Substitutions in a nanobody against NADH dehydrogenase

The target is NADH dehydrogenase: MIDSYDFGEIVIDGRRYFRDLILFPERVESGWWRREGHNLSVEDLEEVLKEKPEILIVGTGYAGLMKVSKEVRDRVKALGIELIVQRTEEACRTYNNLIQSGRKVVAALHLTC

The starting nanobody, numbered sequentially along its chain: QVQLVESGGGMVQPGGSLRLSCAASGFTFSDDYMHWVRRAPGKGPEWVSTIDDDGSQTSYADSVEGRFTISRDNAKNTLYLQMNSLKPEDTALYYCAKEPGRGSSGALDYWGQGTQVTVSS

The two are predicted to dock like this:
């Protein structure tokens, strides 16, 4: 569960993180690295897609500046994964709501802008 | 080595204007996103504005939208913040920060020393 989020900082299960991250069902992967930091590509999501979640939430940053390409949207759709793209503050709320439903949710979160 | 040096702060009356500058050196300025972040007395850092690597996209916190303008001059390795219609709540130490545009995990890896802006009657 995400306890709080602000520009460049997120608290998850009482632990502070300062780098972009991915929330898998059983773990947090801090240091989520992207080749183009604000242009999300399919290559940046390879481990997420291997997890085969029911829902992928992408948090696009505090100001929503990370772009999600058409290629990403099409690939996720082709795999039958529901894609939710939101600014990271809202994405945190959506994540917390959805994990209570028992659905398999993965969240990929950009923490700065 | 990487240096970010803020300047242009000062004391101003409400409604006044200031222009902040951030001189950058020791890295390829045109490859990075740049931010203005401020810290008011007794508060944590507050994001103010961001500009992308070539200046084509800008974003602002709601509290400053319409009053502040971020810009950059990549030929001079300088970041700017034009602050108009200043209010007492804008009183803070203002920092520029850089974020890698390529090969990034979203960390702000360097900050300047800050320049003080004080808005009071």
């Amino acid at each position: 569960m995400i306890d709080s989020y602000d520009f460049g900082e997120i608290v998850i299960d009482g632990r502070r993180y300062f780098r972009d991250l991915i929330l898998f069902p059983e773990r947090v992967e801090s240091g989520w690295w992207r080749r183009e930091g604000h242009n999300l590509s399919v290559e940046d999501l390879e481990e997420v897609l291997k997890e085969k979640p029911e829902i992928l939430i992408v948090g696009t940053g505090y100001a929503g500046l990370m772009k999600v390409s058409k290629e990403v949207r099409d690939r996720v759709k082709a795999l039958g994964i529901e894609l939710i793209v939101q600014r990271t503050e809202e994405a945190c709320r959506t994540y917390n709501n959805l994990i209570q439903s028992g659905r398999k949710v993965v969240a990929a979160l950009h923490l700065t802008c | 080595q990487v240096q970010l040096v803020e300047s242009g702060g000062g004391m101003v009356q409400p409604g006044g204007s200031l222009r902040l500058s951030c001189a950058a050196s020791g890295f390829t300025f045109s490859d990075d996103y740049m931010h203005w972040v401020r810290r008011a007395p007794g508060k944590g850092p507050e994001w103010v504005s961001t500009i992308d690597d070539d200046g084509s996209q800008t974003s602002y916190a709601d509290s400053v939208e319409g009053r502040f303008t971020i810009s950059r001059d990549n030929a001079k390795n300088t970041l700017y913040l034009q602050m108009n219609s200043l209010k007492p709540e804008d009183t803070a130490l203002y920092y520029c920060a850089k974020e890698p545009g390529r090969g990034s995990s979203g960390a702000l890896d360097y900050w300047g020393q800050g320049t003080q802006v004080t808005v009071s009657s």

Nothing here has been made or measured; all structures and binding effects are computed predictions.

Step 1. The binder's G101 and S104, in CDR3, form backbone hydrogen bonds with target G37 and R34, respectively. Which way does predicted binding move with G101K and S104N?

Result: Nowhere; it stays about level. Both bonds persist, plausibly because they need no particular side chain, and binder Y33 gains a hydrogen bond to target H38. Neither substitution is kept.

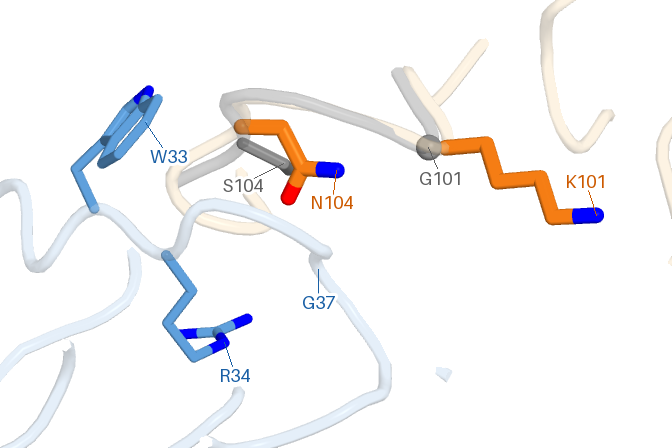
G101K and S104N near target W33, R34 and G37, with old side chains gray, new ones orange and target residues blue. In every panel, a dashed line is a polar contact in that particular model; the discussion ignores those that don't recur across predictions.

Step 2. Binder E99 hydrogen-bonds to target T112, and S104 to target R34. Is E99N with S104I a predicted gain, loss or neutral change?

Result: A loss. No reliable pose emerges to explain it, and the starting design stays.

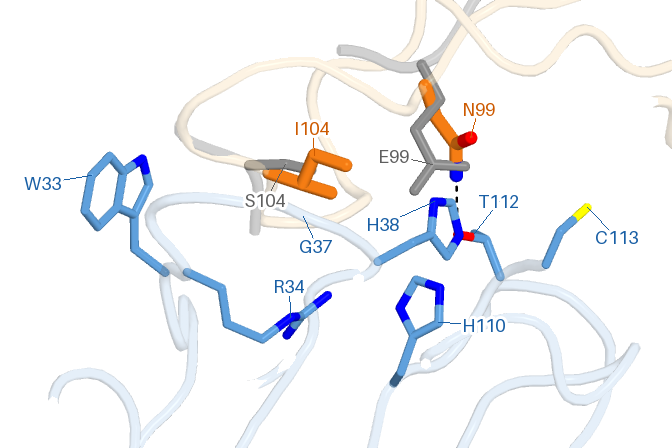
E99N and S104I near target R34, H38 and T112.

Step 3. Binder D52 and T58, in CDR2, have no stable contact with the target. Would D52S and T58I help or hurt the modelled interaction?

Result: Help, and this becomes the best design so far. Neither new residue holds a contact either, so the contacts leave the gain unexplained.

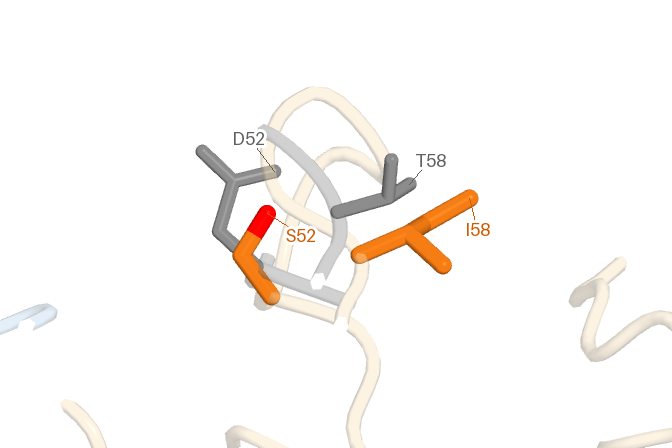
D52S and T58I, with no target residue close enough to show.

Step 4. Binder E99 rests against target T112 and hydrogen-bonds to it, while binder R102 forms a salt bridge with target E36. Are E99Y and R102K favourable for binding?

Result: Yes, they are predicted to be favourable, and both carry forward. Y99 keeps the hydrogen bond, adds one to the backbone of target C113 and lies against target H38. K102 trades the salt bridge for a backbone bond with target G37. Tyrosine's ring and hydroxyl may suit this partly polar patch, though either substitution could be responsible.

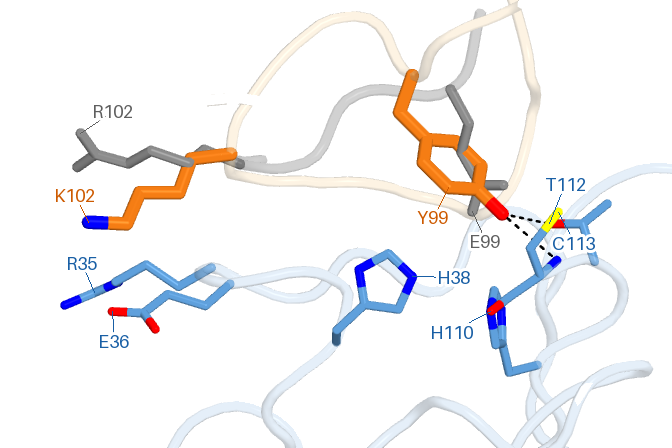
E99Y and R102K near target E36, H38, T112 and C113.

Step 5. Binder Q57 grazes target L65 and K67. Binder S105 hydrogen-bonds to target R19 and the D20 backbone, and sits against target G31 and W33. Could Q57L and S105P weaken the interaction?

Result: Yes, predicted binding falls sharply, and the pair is dropped. L57 only brushes target K67, P105 only brushes target W33, and binder G103 loses its backbone bond to target R35. Proline lacks both a hydroxyl and a backbone NH, which probably disrupts the loop's bonding.

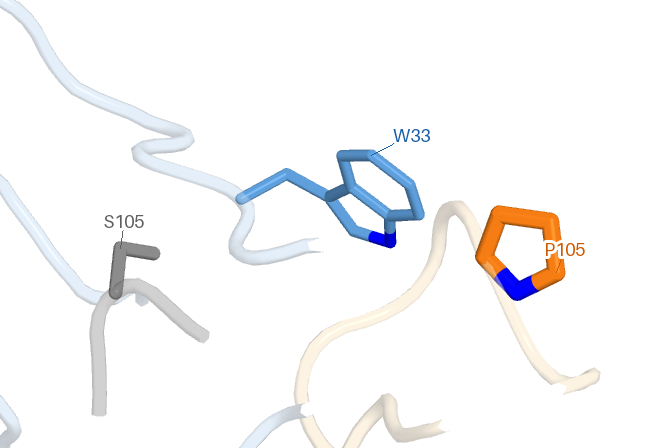
S105P near target W33, with the old binder laid onto the new pose.

Step 6. Binder T50 touches target L65, while Y99 engages target H38, T112 and C113. Which way does predicted binding move with T50Y and Y99L?

Result: Steeply downward, with no dependable pose, so neither is kept. Leucine cannot make tyrosine's side-chain hydrogen bonds, but added bulk at position 50 could also matter.

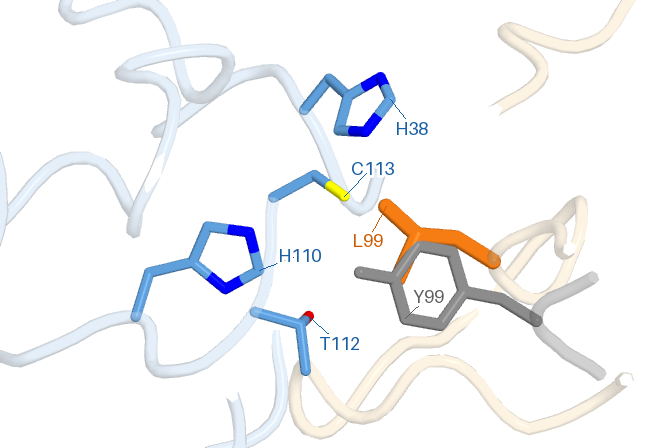
Y99L near target H38, T112 and C113.

Step 7. The same binder residues, T50 beside target L65 and Y99 beside target H38, change again. Is T50V with Y99T a gain, a loss or neutral?

Result: A large predicted loss, and the pair is discarded. The pose is again uncertain. Valine is close to threonine in size, so suspicion falls on the missing tyrosine, although position 50 also loses a hydroxyl.

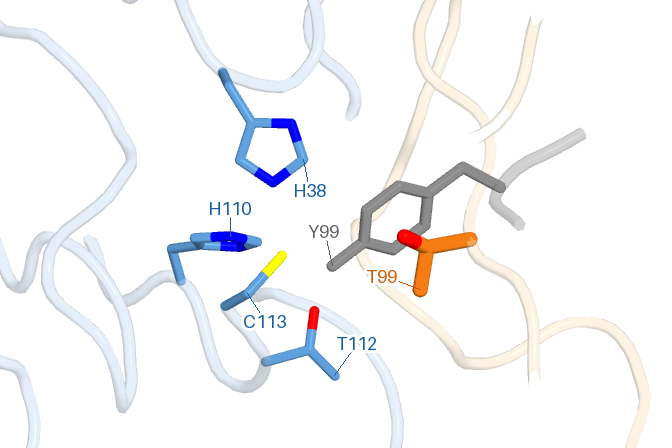
Y99T near target H38, T112 and C113.

Step 8. Binder H35 lies against target C113, whose backbone bonds to binder Y99. Would H35Y and Y99G help or hurt?

Result: Hurt, badly, in the prediction, so neither stays. Y35 still meets target C113, as binder T50 now does, but G99 holds no contact and binder S105 leaves target W33. Removing the side chain at 99 is a likely cause.

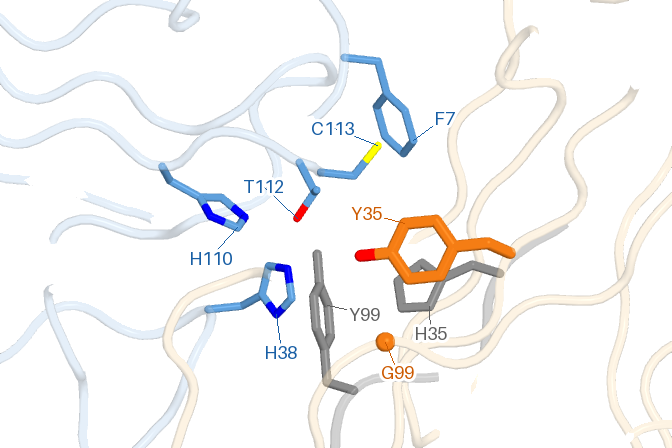
H35Y and Y99G near target F7, H38, T112 and C113.

Step 9. Binder Y99 reaches target H38, T112 and C113, and K102 bonds to the backbone of target G37. Is Y99E with K102I a favourable change?

Result: No, it is computed to be unfavourable and is set aside. E99 holds only target T112, and I102 just skims target R35. New contacts elsewhere, including binder H35 with target F7, apparently fail to compensate.

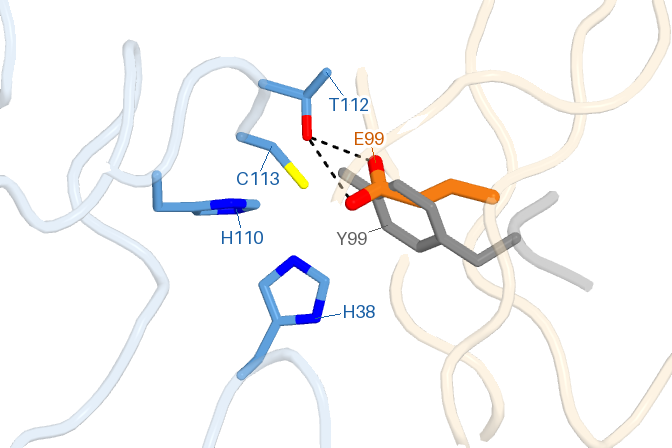
Y99E near target H38, T112 and C113.

Step 10. Binder G103 and S104 pair backbone to backbone with target R35 and R34. Could G103W and S104R weaken the interaction?

Result: Yes, greatly, according to the model, and both are dropped. There is no trustworthy pose, but large side chains may crowd this close pairing, and arginine brings positive charge near the target's arginines.

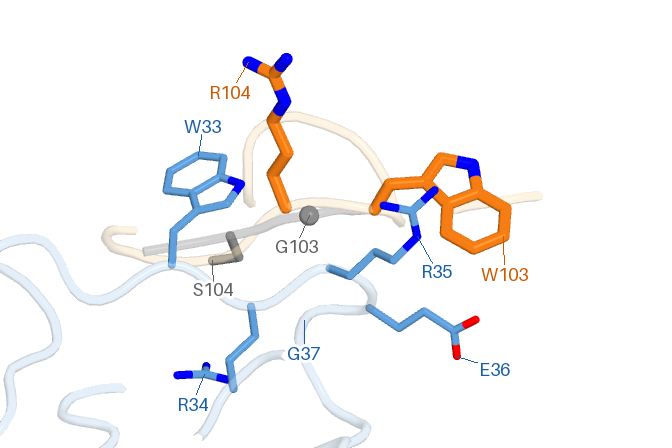
G103W and S104R near target W33 through G37.

Step 11. Binder T50 contacts target L65, and S105 bonds to target R19 and D20. Which way does predicted binding move with T50F and S105N?

Result: Far downward, without a reliable pose, and neither is adopted. A ring may not fit at 50, or asparagine may fail to reproduce serine's bonding geometry.

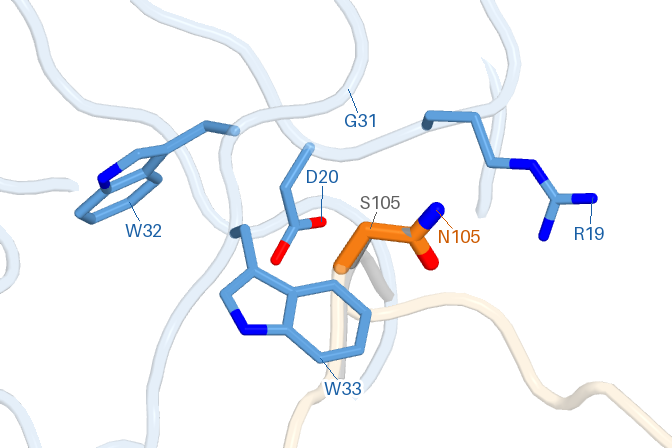
S105N near target R19, D20, G31 and W33.

Step 12. Binder H35 touches target C113, and S104 pairs with target R34. Is H35M with S104D a gain, a loss or neutral?

Result: A large computed loss, so the best design so far stands. Aspartate might seem a natural partner for nearby arginines, but the pose is too uncertain to show what either substitution does.

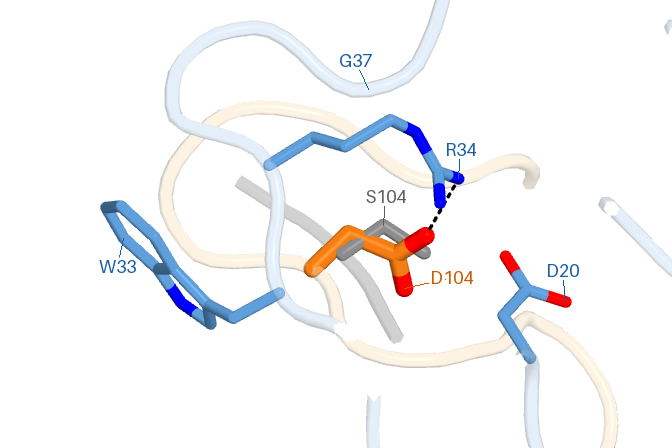
S104D near target D20, W33, R34 and G37.

Step 13. Binder S105 bonds to target R19 and D20, and the backbone of binder G106 to target T112. Would S105Y and G106F help or hurt?

Result: They are predicted to hurt severely and are rejected. The pose shifts, and both rings merely graze target R19. Binder Y99 leaves its partners for target W33 and G37. Adjacent aromatic residues probably do not fit the original arrangement.

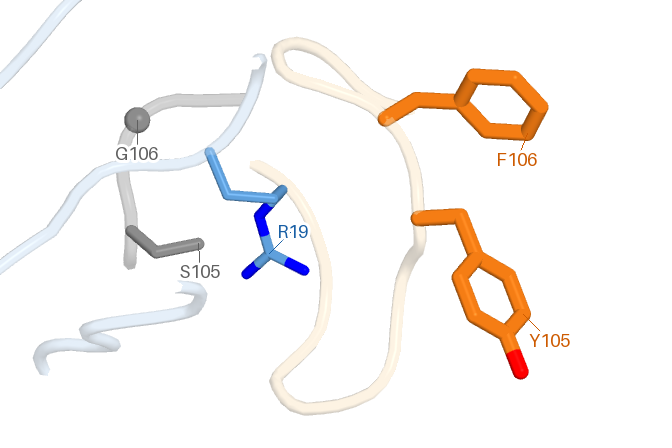
S105Y and G106F near target R19, with the old binder laid onto the new pose.

Step 14. Binder Q57 lightly touches target L65 and K67, while binder P100 has no lasting target contact. Are Q57L and P100S favourable?

Result: Yes, predicted binding improves, and both are kept. L57 only brushes target K67 and S100 makes no stable contact, so the contacts offer no explanation. Q57L also appears in step 5, which points to S105P as the likelier problem there.

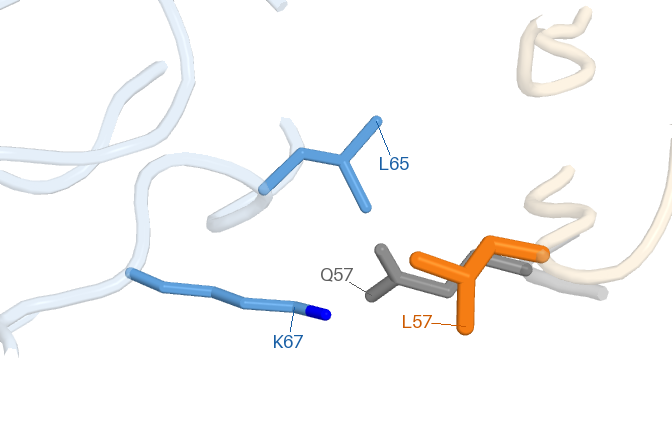
Q57L near target L65 and K67.

Step 15. Binder Y33 rests on target H38, and S104 pairs with target R34. Could Y33L and S104V weaken the interaction?

Result: Yes, it is expected to weaken greatly, and neither is retained. L33 loses target H38 and barely reaches target L65. V104 keeps its backbone bond and meets target G37, but packing is lost at binder S59, Y99 and S105. The missing ring or the branched valine could be responsible.

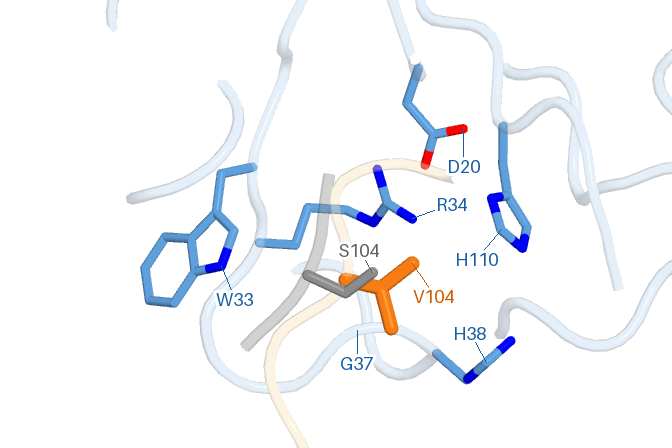
S104V near target W33, R34, G37 and H38.

Step 16. Binder K102 bonds to the backbone of target G37, and S105 contacts target R19, D20, G31 and W33. Which way does predicted binding move with K102Y and S105E?

Result: Nowhere much, so the best design so far is unchanged. Y102 keeps the backbone bond and leans on target E36. E105 retains serine's partners and forms a salt bridge with target R19, suggesting that a longer side chain is tolerable when these contacts survive.

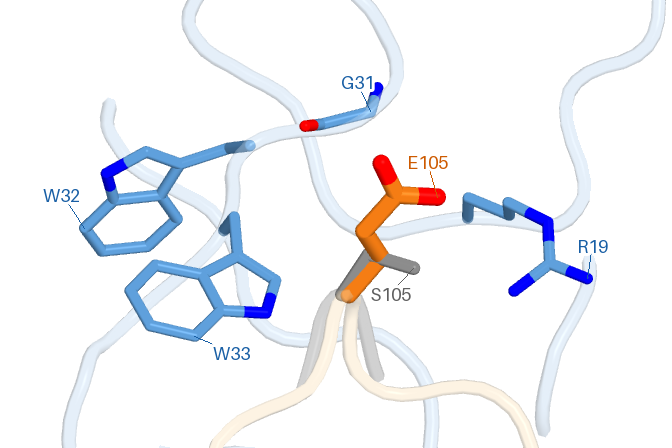
S105E near target R19, G31 and W33.

The best design overall carries D52S, Q57L, T58I, E99Y, P100S and R102K. It is predicted to bind far better than the start, with moderate confidence in its modelled interface.

Its sequence: QVQLVESGGGMVQPGGSLRLSCAASGFTFSDDYMHWVRRAPGKGPEWVSTISDDGSLISYADSVEGRFTISRDNAKNTLYLQMNSLKPEDTALYYCAKYSGKGSSGALDYWGQGTQVTVSS

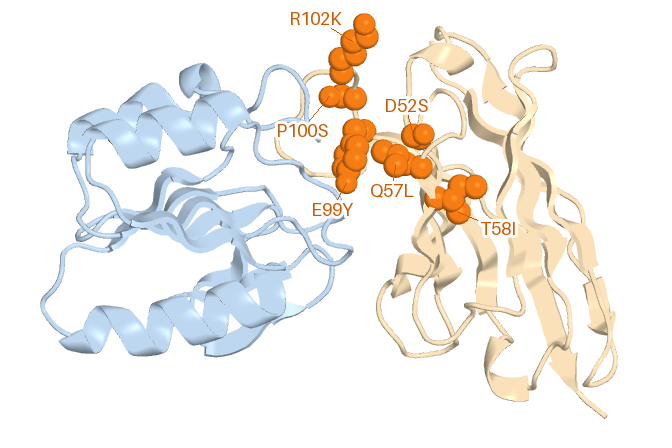
The final complex, with the target pale blue, the binder pale orange and the substituted side chains as orange spheres.

Against this target, the predictions favour a CDR3 whose backbone at 102–105 pairs with target G37, R35, R34 and D20. Binder position 102 accepts lysine or tyrosine, 104 serine or asparagine, and 105 serine or glutamate, either of which bonds to target R19. Glycine is the safest choice at 103 and 106. At binder position 99 they favour tyrosine, with a ring for target H38 and hydrogen bonds to target T112 and C113.

Around this loop, the modelled interface uses binder Y33 against target H38, H35 against target C113, and the small T50 against target L65. Nonpolar binder residues V37, P45, W47 and L108 gather around target F7, and binder D109 forms a salt bridge with target R19.

The predictions discourage replacing binder Y99 or Y33, placing aromatic rings at 50, 103, 105 or 106, proline at 105, or isoleucine, valine or a charged residue at 104. Because every step pairs two substitutions, these preferences for single positions remain inferences.